Interviewer: The target is an iron-sulfur cluster assembly accessory protein from an Elusimicrobiota bacterium: MPNLFDVTDRAAARARQLLSGRGPDAALRVRVIPGGCSGLSYALAPLDGPAPAGDQRVESNGLAVYVERQSLLYLAGTTLDYESNIFASRFTFKNPNAAEACSCGESFAPRAGLPTDNVRPTPCKK

The starting minibinder is: SPMSKDQQYMFLAMLLVMIIRSPTEETYQESLRMVEKAGIEPELAREFRARAKKVFERSKRKAAQQ

The predicted pose of the binder on its target:
């Protein structure tokens, strides 16, 4: 099957750390919400119980990821990655549907207390 | 039997992946034909067609830059 939403090895490793101790049914939930420089941003959060009605479950790299139904049309073909350097570490979304090249991709805003380092992409580099 | 709303969204999302992976006029037009055949709710079909056009144009542009 074509991959609707993928998680890299780096992102999976970090997600497992953040889900550790939250129970056997813990998963990630992804939504596209208003915000960011393009007017839309991603919300990535742990999900500890039954998914809200309408969420779509996808599996990637050994992780259960729930995608809000309305967000599927914006997230199709996206890869969740985790980038780390000496200045910052953050989850990033590699989305082929990003609105502008010069916006350096989609903004990321943590919700529900996910302890991520940086919620916005680094400035665009040419 | 008709697809549930969840099944319709998943189906449409997979069509967008198809366009992203092979951004050709043929793939784009095939996606539109598949929506017509699948009996997708009219409002959702309209939303898909608007989104698919943007995805196709963007994916085609990105392919040309490579």
């Amino acid at each position: 099957m074509p991959n609707l939403f993928d998680v890299t090895d780096r992102a999976a490793a970090r997600a497992r750390q953040l889900l550790s101790g939250r129970g056997p049914d813990a998963a990630l939930r992804v939504r596209v919400i208003p915000g960011g420089c393009s007017g839309l941003s991603y919300a990535l959060a742990p999900l500890d119980g039954p998914a809200p009605a309408g969420d779509q479950r996808v599996e990637s790299n050994g992780l259960a990821v729930y995608v809000e139904r309305q967000s599927l049309l914006y997230l199709a073909g996206t890869t969740l990655d985790y980038e780390s350097n000496i200045f910052a570490s953050r989850f990033t979304f590699k989305n082929p549907n990003a609105a502008e090249a010069c916006s350096c991709g989609e903004s990321f805003a943590p919700r529900a207390g996910l302890p991520t380092d940086n919620v916005r992409p680094t400035p665009c580099k040419k | 039997s008709p697809m549930s709303k969840d099944q319709q969204y998943m189906f449409l999302a997979m069509l967008l992946v198809m366009i992203i992976r092979s951004p050709t006029e043929e793939t784009y037009q095939e996606s539109l034909r598949m929506v017509e055949k699948a009996g997708i709710e009219p409002e959702l079909a309209r939303e898909f067609r608007a989104r698919a056009k943007k995805v196709f144009e963007r994916s085609k542009r990105k392919a040309a830059q490579q």

Designer: All structures and binding effects here are model predictions, and experiments might show otherwise.

Interviewer: The first variant is R51→E. The binder's arginine, on helix 3, hydrogen-bonds to the backbone of target L73 and rests against target Y74. What happens?

Designer: This is expected to hurt badly, and no reliable bound arrangement emerges. Glutamate reverses the charge and cannot donate a hydrogen bond to a backbone carbonyl, which may explain it. The starting design stays.

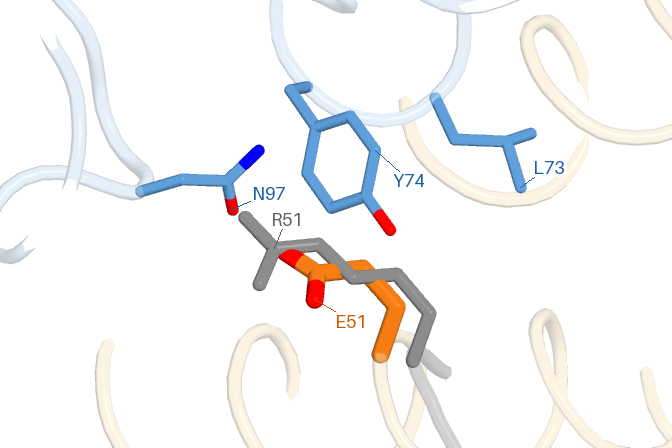
R51→E near target L73, Y74 and N97, with the old side chain gray, the new one orange and target residues blue. Here and below, any dashes link polar atoms that lie close in one sampled model; a bond that most other predictions lack is treated as absent in the text.

Interviewer: What about K5→L, D6→N and F48→W? On helix 1, K5 touches target R69, while D6 forms a salt bridge with it and hydrogen-bonds to target Q56. F48, on helix 3, makes no lasting contact.

Designer: Together they are expected to help, giving the best design so far. L5 still touches target R69, N6 hydrogen-bonds to target Q56 and R69, W48 reaches target L73, and binder M10 gains target L72. Extra nonpolar contact may be the reason, though no substitution can be credited alone.

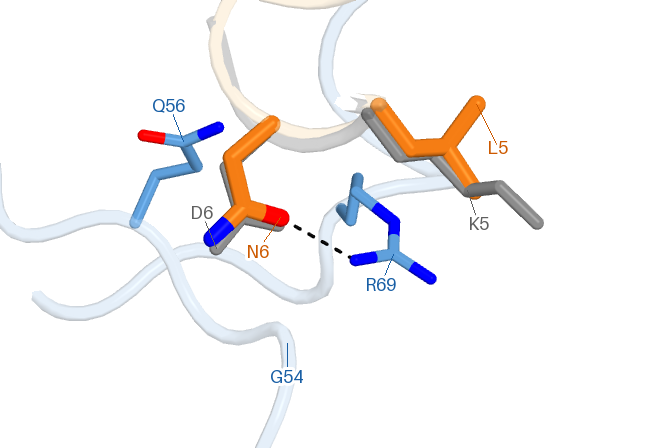
D6→N and K5→L near target G54, Q56 and R69.

Interviewer: Next come N6→S, R51→K and K62→N. N6 bonds to target Q56 and R69, R51 holds target L73 and Y74, and K62, on helix 3, touches target P96 and bonds to its backbone.

Designer: That set is expected to hurt. S6 keeps both hydrogen bonds, but K51 has no stable partner and N62 only grazes target P96. Binder M10 and E47 also lose target L72 and L73, respectively. A looser helix 3 is a plausible cause.

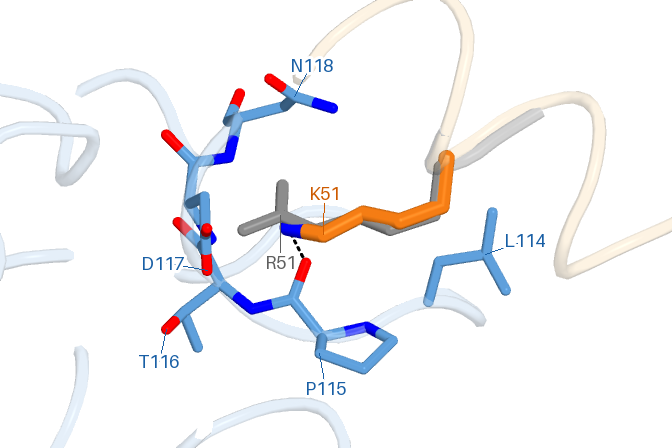
R51→K, with the old binder laid onto the new pose, near target L114 through N118.

Interviewer: And Y9→E with R58→Q? Y9, on helix 1, lies against target R69 and Q70. R58, on helix 3, touches target N97 and A99 and bonds to the target backbone at A98 and A99.

Designer: The pair is expected to hurt greatly, leaving no trustworthy placement for the binder. Losing the broad aromatic surface could outweigh any attraction between glutamate and target R69, but the two substitutions aren't separated.

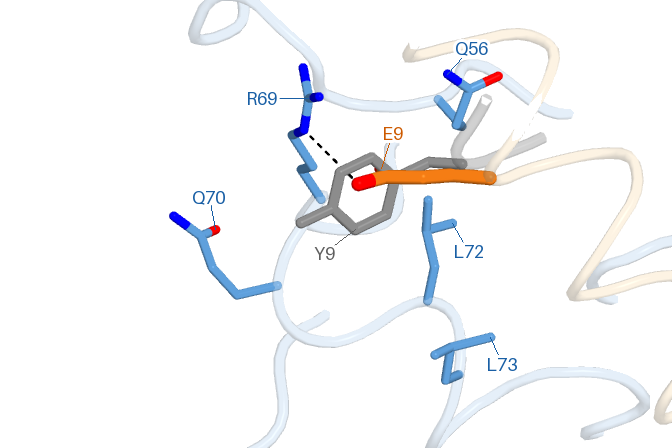
Y9→E near target Q56, R69, Q70, L72 and L73.

Interviewer: How do L5→R, L16→F and V55→M fare? L5 touches target R69, L16 on helix 1 meets target L73 and A76, and V55 on helix 3 meets target N97.

Designer: They are expected to hurt severely, and the binder's position becomes uncertain. Arginine might repel target R69, or the larger side chains might crowd the interface.

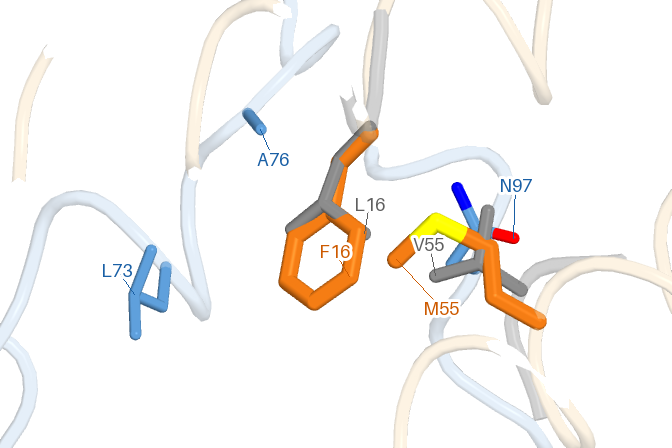
L16→F and V55→M near target L73, A76 and N97.

Interviewer: Take V17→I alone. This helix 1 valine sits against target P2, L4 and A76.

Designer: It is expected to make little difference, so valine stays. Isoleucine keeps the same partners. Binder I20 gains target N97, while N6 and L16 lose packing against target Q56 and A76, respectively. The site seems to tolerate an extra carbon without rewarding it.

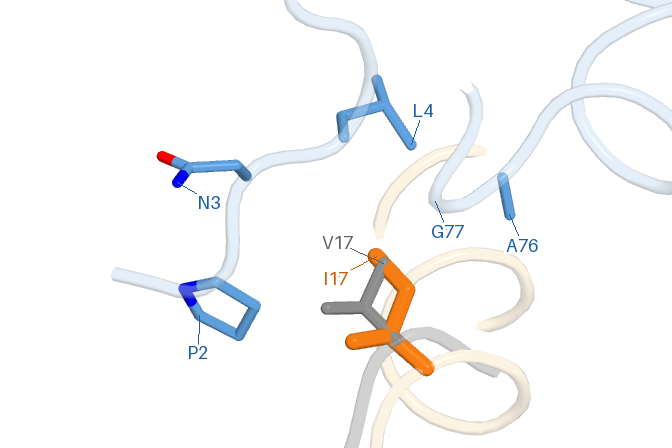
V17→I near target P2, L4 and A76.

Interviewer: What of I20→M with R51→Q? I20, on helix 1, only brushes target A76, G77, P96 and N97. R51 bonds to the backbone of target L73 and touches target Y74.

Designer: These are expected to help, and both enter the best design so far. M20 settles against target A76, P96 and N97, while Q51 preserves arginine's contacts. Methionine's reach probably fills a gap, and glutamine's amide can still donate the hydrogen bond. Either could supply the gain.

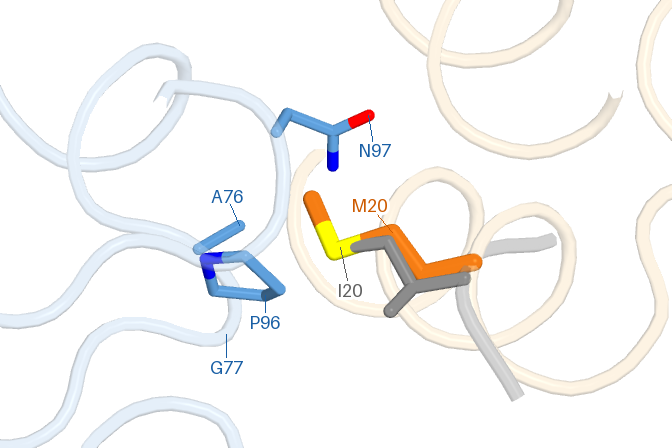
I20→M near target A76, G77, P96 and N97.

Interviewer: Then Q51→F replaces that glutamine, which bonds to target L73 and leans on target Y74.

Designer: Phenylalanine is expected to hurt. It touches both residues but cannot form the backbone hydrogen bond, and binder E47 loses target L73. Packing alone apparently doesn't compensate.

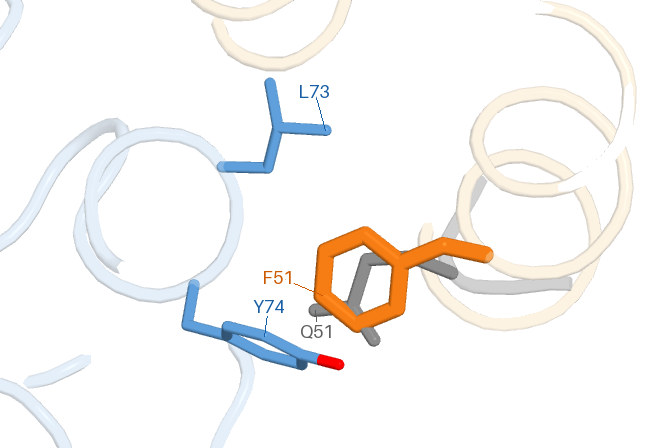
Q51→F near target L73 and Y74.

Interviewer: Consider L12→Y and S59→N. L12, on helix 1, grazes target L73, and S59, on helix 3, has no regular target partner.

Designer: This variant is expected to hurt a great deal. Y12 still only grazes target L73, and N59 adds a hydrogen bond to target N97. The contacts don't explain the loss.

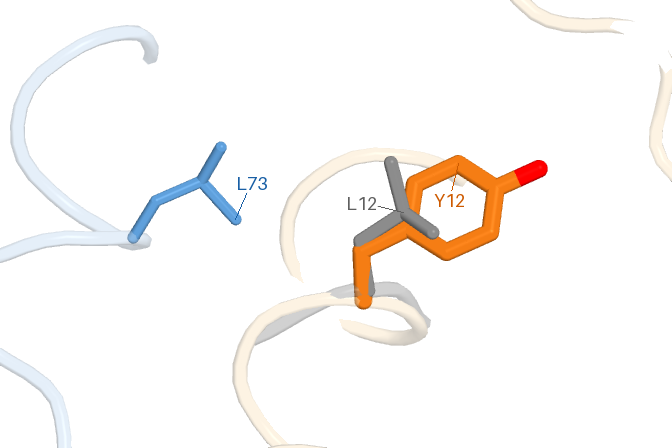
L12→Y near target L73.

Interviewer: What does Q51→G do, given glutamine's hold on target L73 and Y74?

Designer: It is expected to hurt sharply, with no dependable complex predicted. Glycine removes the side chain behind both contacts, and its flexibility may also destabilize helix 3.

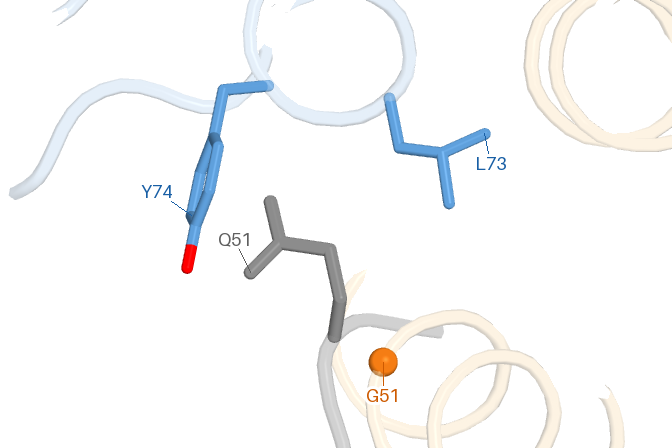
Q51→G near target L73 and Y74.

Interviewer: And R58→N? In the best design so far, this arginine rests on target N97.

Designer: The substitution is expected to help and is carried forward. N58 only skims target P96 and N97, while binder E47 gains contact with target Y74. Perhaps the shorter, neutral side chain lets helix 3 settle better, since its own contacts offer no explanation.

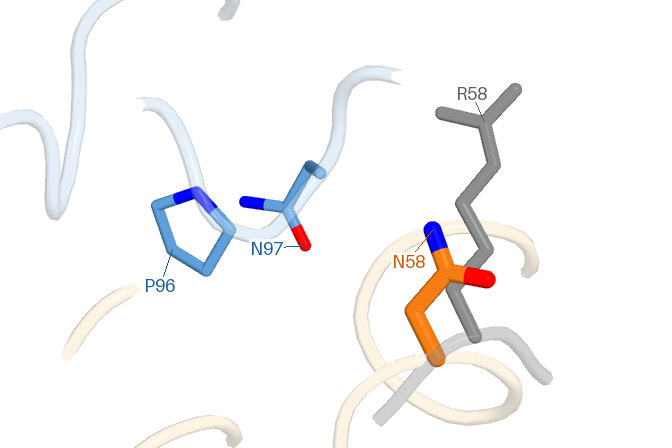
R58→N near target P96 and N97.

Interviewer: Now L5→E, G39→E and Q51→R. L5 touches target R69, G39 lies in a loop without lasting target contact, and Q51 holds target L73 and Y74.

Designer: In combination, they are expected to hurt. E5 forms a salt bridge with target R69, E39 stays unengaged, and R51 keeps glutamine's contacts, but binder E47 loses target Y74. That loss may matter, and a new salt bridge evidently guarantees nothing.

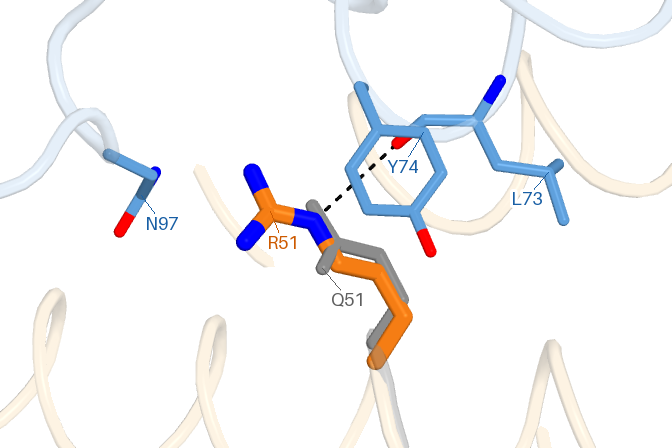
Q51→R near target L73, Y74 and N97.

Interviewer: How about L12→V, R21→I and E47→Q? L12 brushes target L73. R21, on helix 1, touches target M1 and P2 and hydrogen-bonds to target N3 and the P2 backbone. E47, on helix 3, touches target L73 and Y74, bonding to the latter.

Designer: They are expected to hurt. V12 still brushes target L73, I21 retains only packing against target P2, and Q47 scarcely reaches L73. Binder L44 gains that leucine, but Q51 loses its bond to it. The missing hydrogen bonds on both helices are likely contributors.

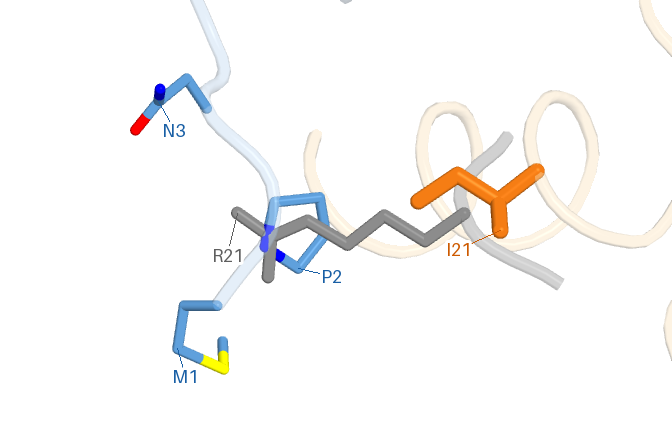
R21→I near target M1, P2 and N3.

Interviewer: Next are V17→S and K62→R. V17 now lies against target N3 and L4, and K62 bonds to the backbone of target P96.

Designer: Here the changes are expected to hurt. R62 keeps the bond and adds packing against target P96, while S17 touches only target P2. A small polar residue probably serves poorly beside target L4, though serine's effect isn't isolated.

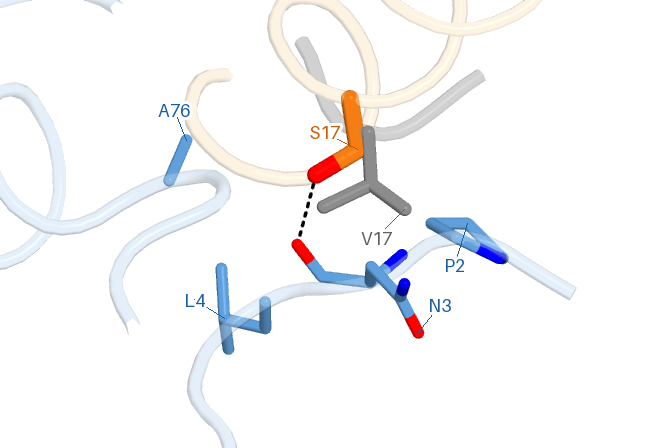
V17→S near target P2, N3, L4 and A76.

Interviewer: What happens with Y9→N, where the tyrosine meets target R69 and Q70?

Designer: By itself, it is expected to hurt heavily, and no convincing pose remains. Asparagine presumably cannot replace the ring's broad contact with those long side chains, which also fits the earlier variant containing glutamate here.

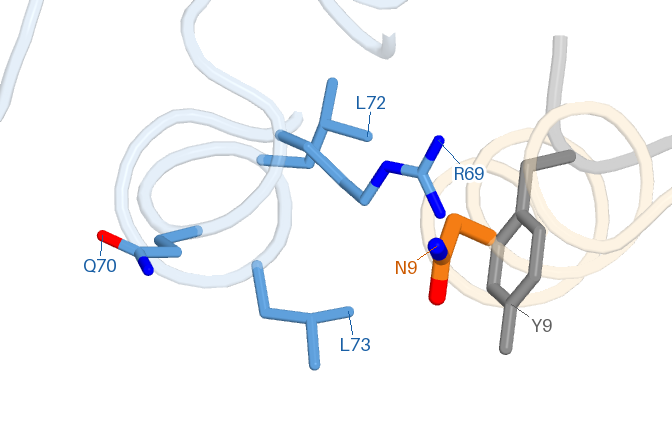
Y9→N near target R69, Q70, L72 and L73.

Interviewer: And V17→A, at the valine touching target N3 and L4?

Designer: Alanine is expected to hurt. It contacts only target P2, and binder L16 loses target A76, although Y9 gains target L73. Alongside isoleucine and serine, this suggests that the position needs enough nonpolar bulk to reach target L4.

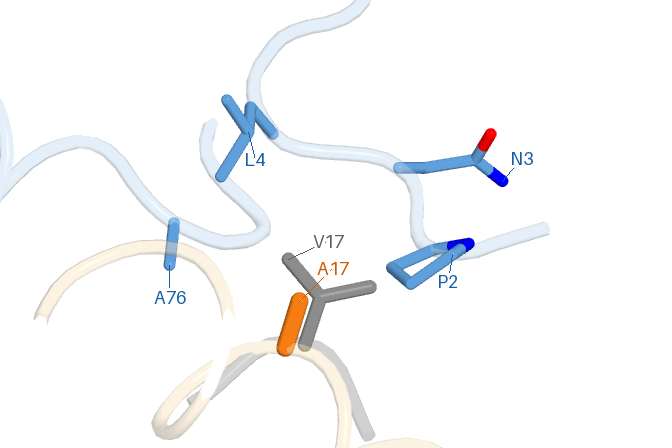
V17→A near target P2, N3, L4 and A76.

Interviewer: What about L5→Q with R21→Y? L5 touches target R69, and R21 engages target M1, P2 and N3.

Designer: The two are expected to hurt. Q5 keeps its contact and adds a hydrogen bond to target R69, but Y21 merely rests on target P2. As in the variant with I21, losing arginine's hydrogen bonds is a reasonable suspect.

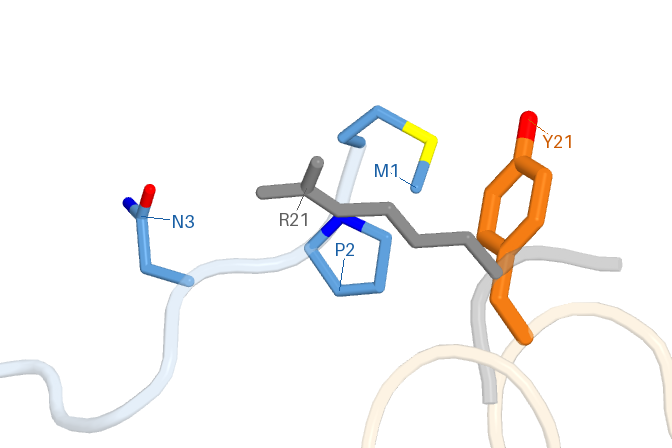
R21→Y near target M1, P2 and N3.

Interviewer: Which design comes out best overall?

Designer: The one carrying K5→L, D6→N, I20→M, F48→W, R51→Q and R58→N. Together these are expected to help greatly relative to the start, and the interface is predicted with confidence. Its sequence is: SPMSLNQQYMFLAMLLVMIMRSPTEETYQESLRMVEKAGIEPELAREWRAQAKKVFENSKRKAAQQ

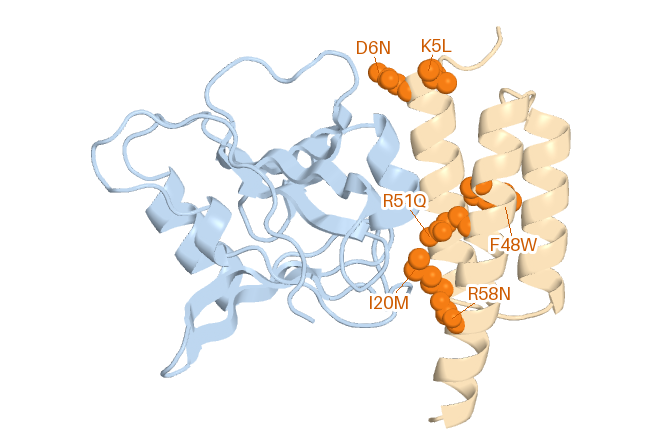
The final complex, with the target pale blue, the binder pale orange and side chains that differ from the start as orange spheres.

Interviewer: So what does this target want from a binder?

Designer: The predictions favor a largely nonpolar face on helix 1, with M10, A13, M14, L16, V17 and M20 covering target P2, L4, L72, L73 and A76. Position 17 suits valine or isoleucine, and position 9 favors tyrosine against target R69 and Q70. Near one end, L5 and N6 meet target R69. At the other, R21 hydrogen-bonds to the target's N-terminal loop.

On helix 3, they favor a side chain at 51 that donates a hydrogen bond to the backbone of target L73, as glutamine and arginine do. Binder E47 and W48 add contact around target L73 and Y74, V55 and K62 reach target N97 and P96, and asparagine is preferred to arginine at 58.

The clearest things to avoid, according to single substitutions, are asparagine at 9, alanine at 17, and glutamate, glycine or phenylalanine at 51. The case for keeping R21 and avoiding bulky rings at 12 and 16 is less certain, because those changes only appear alongside others.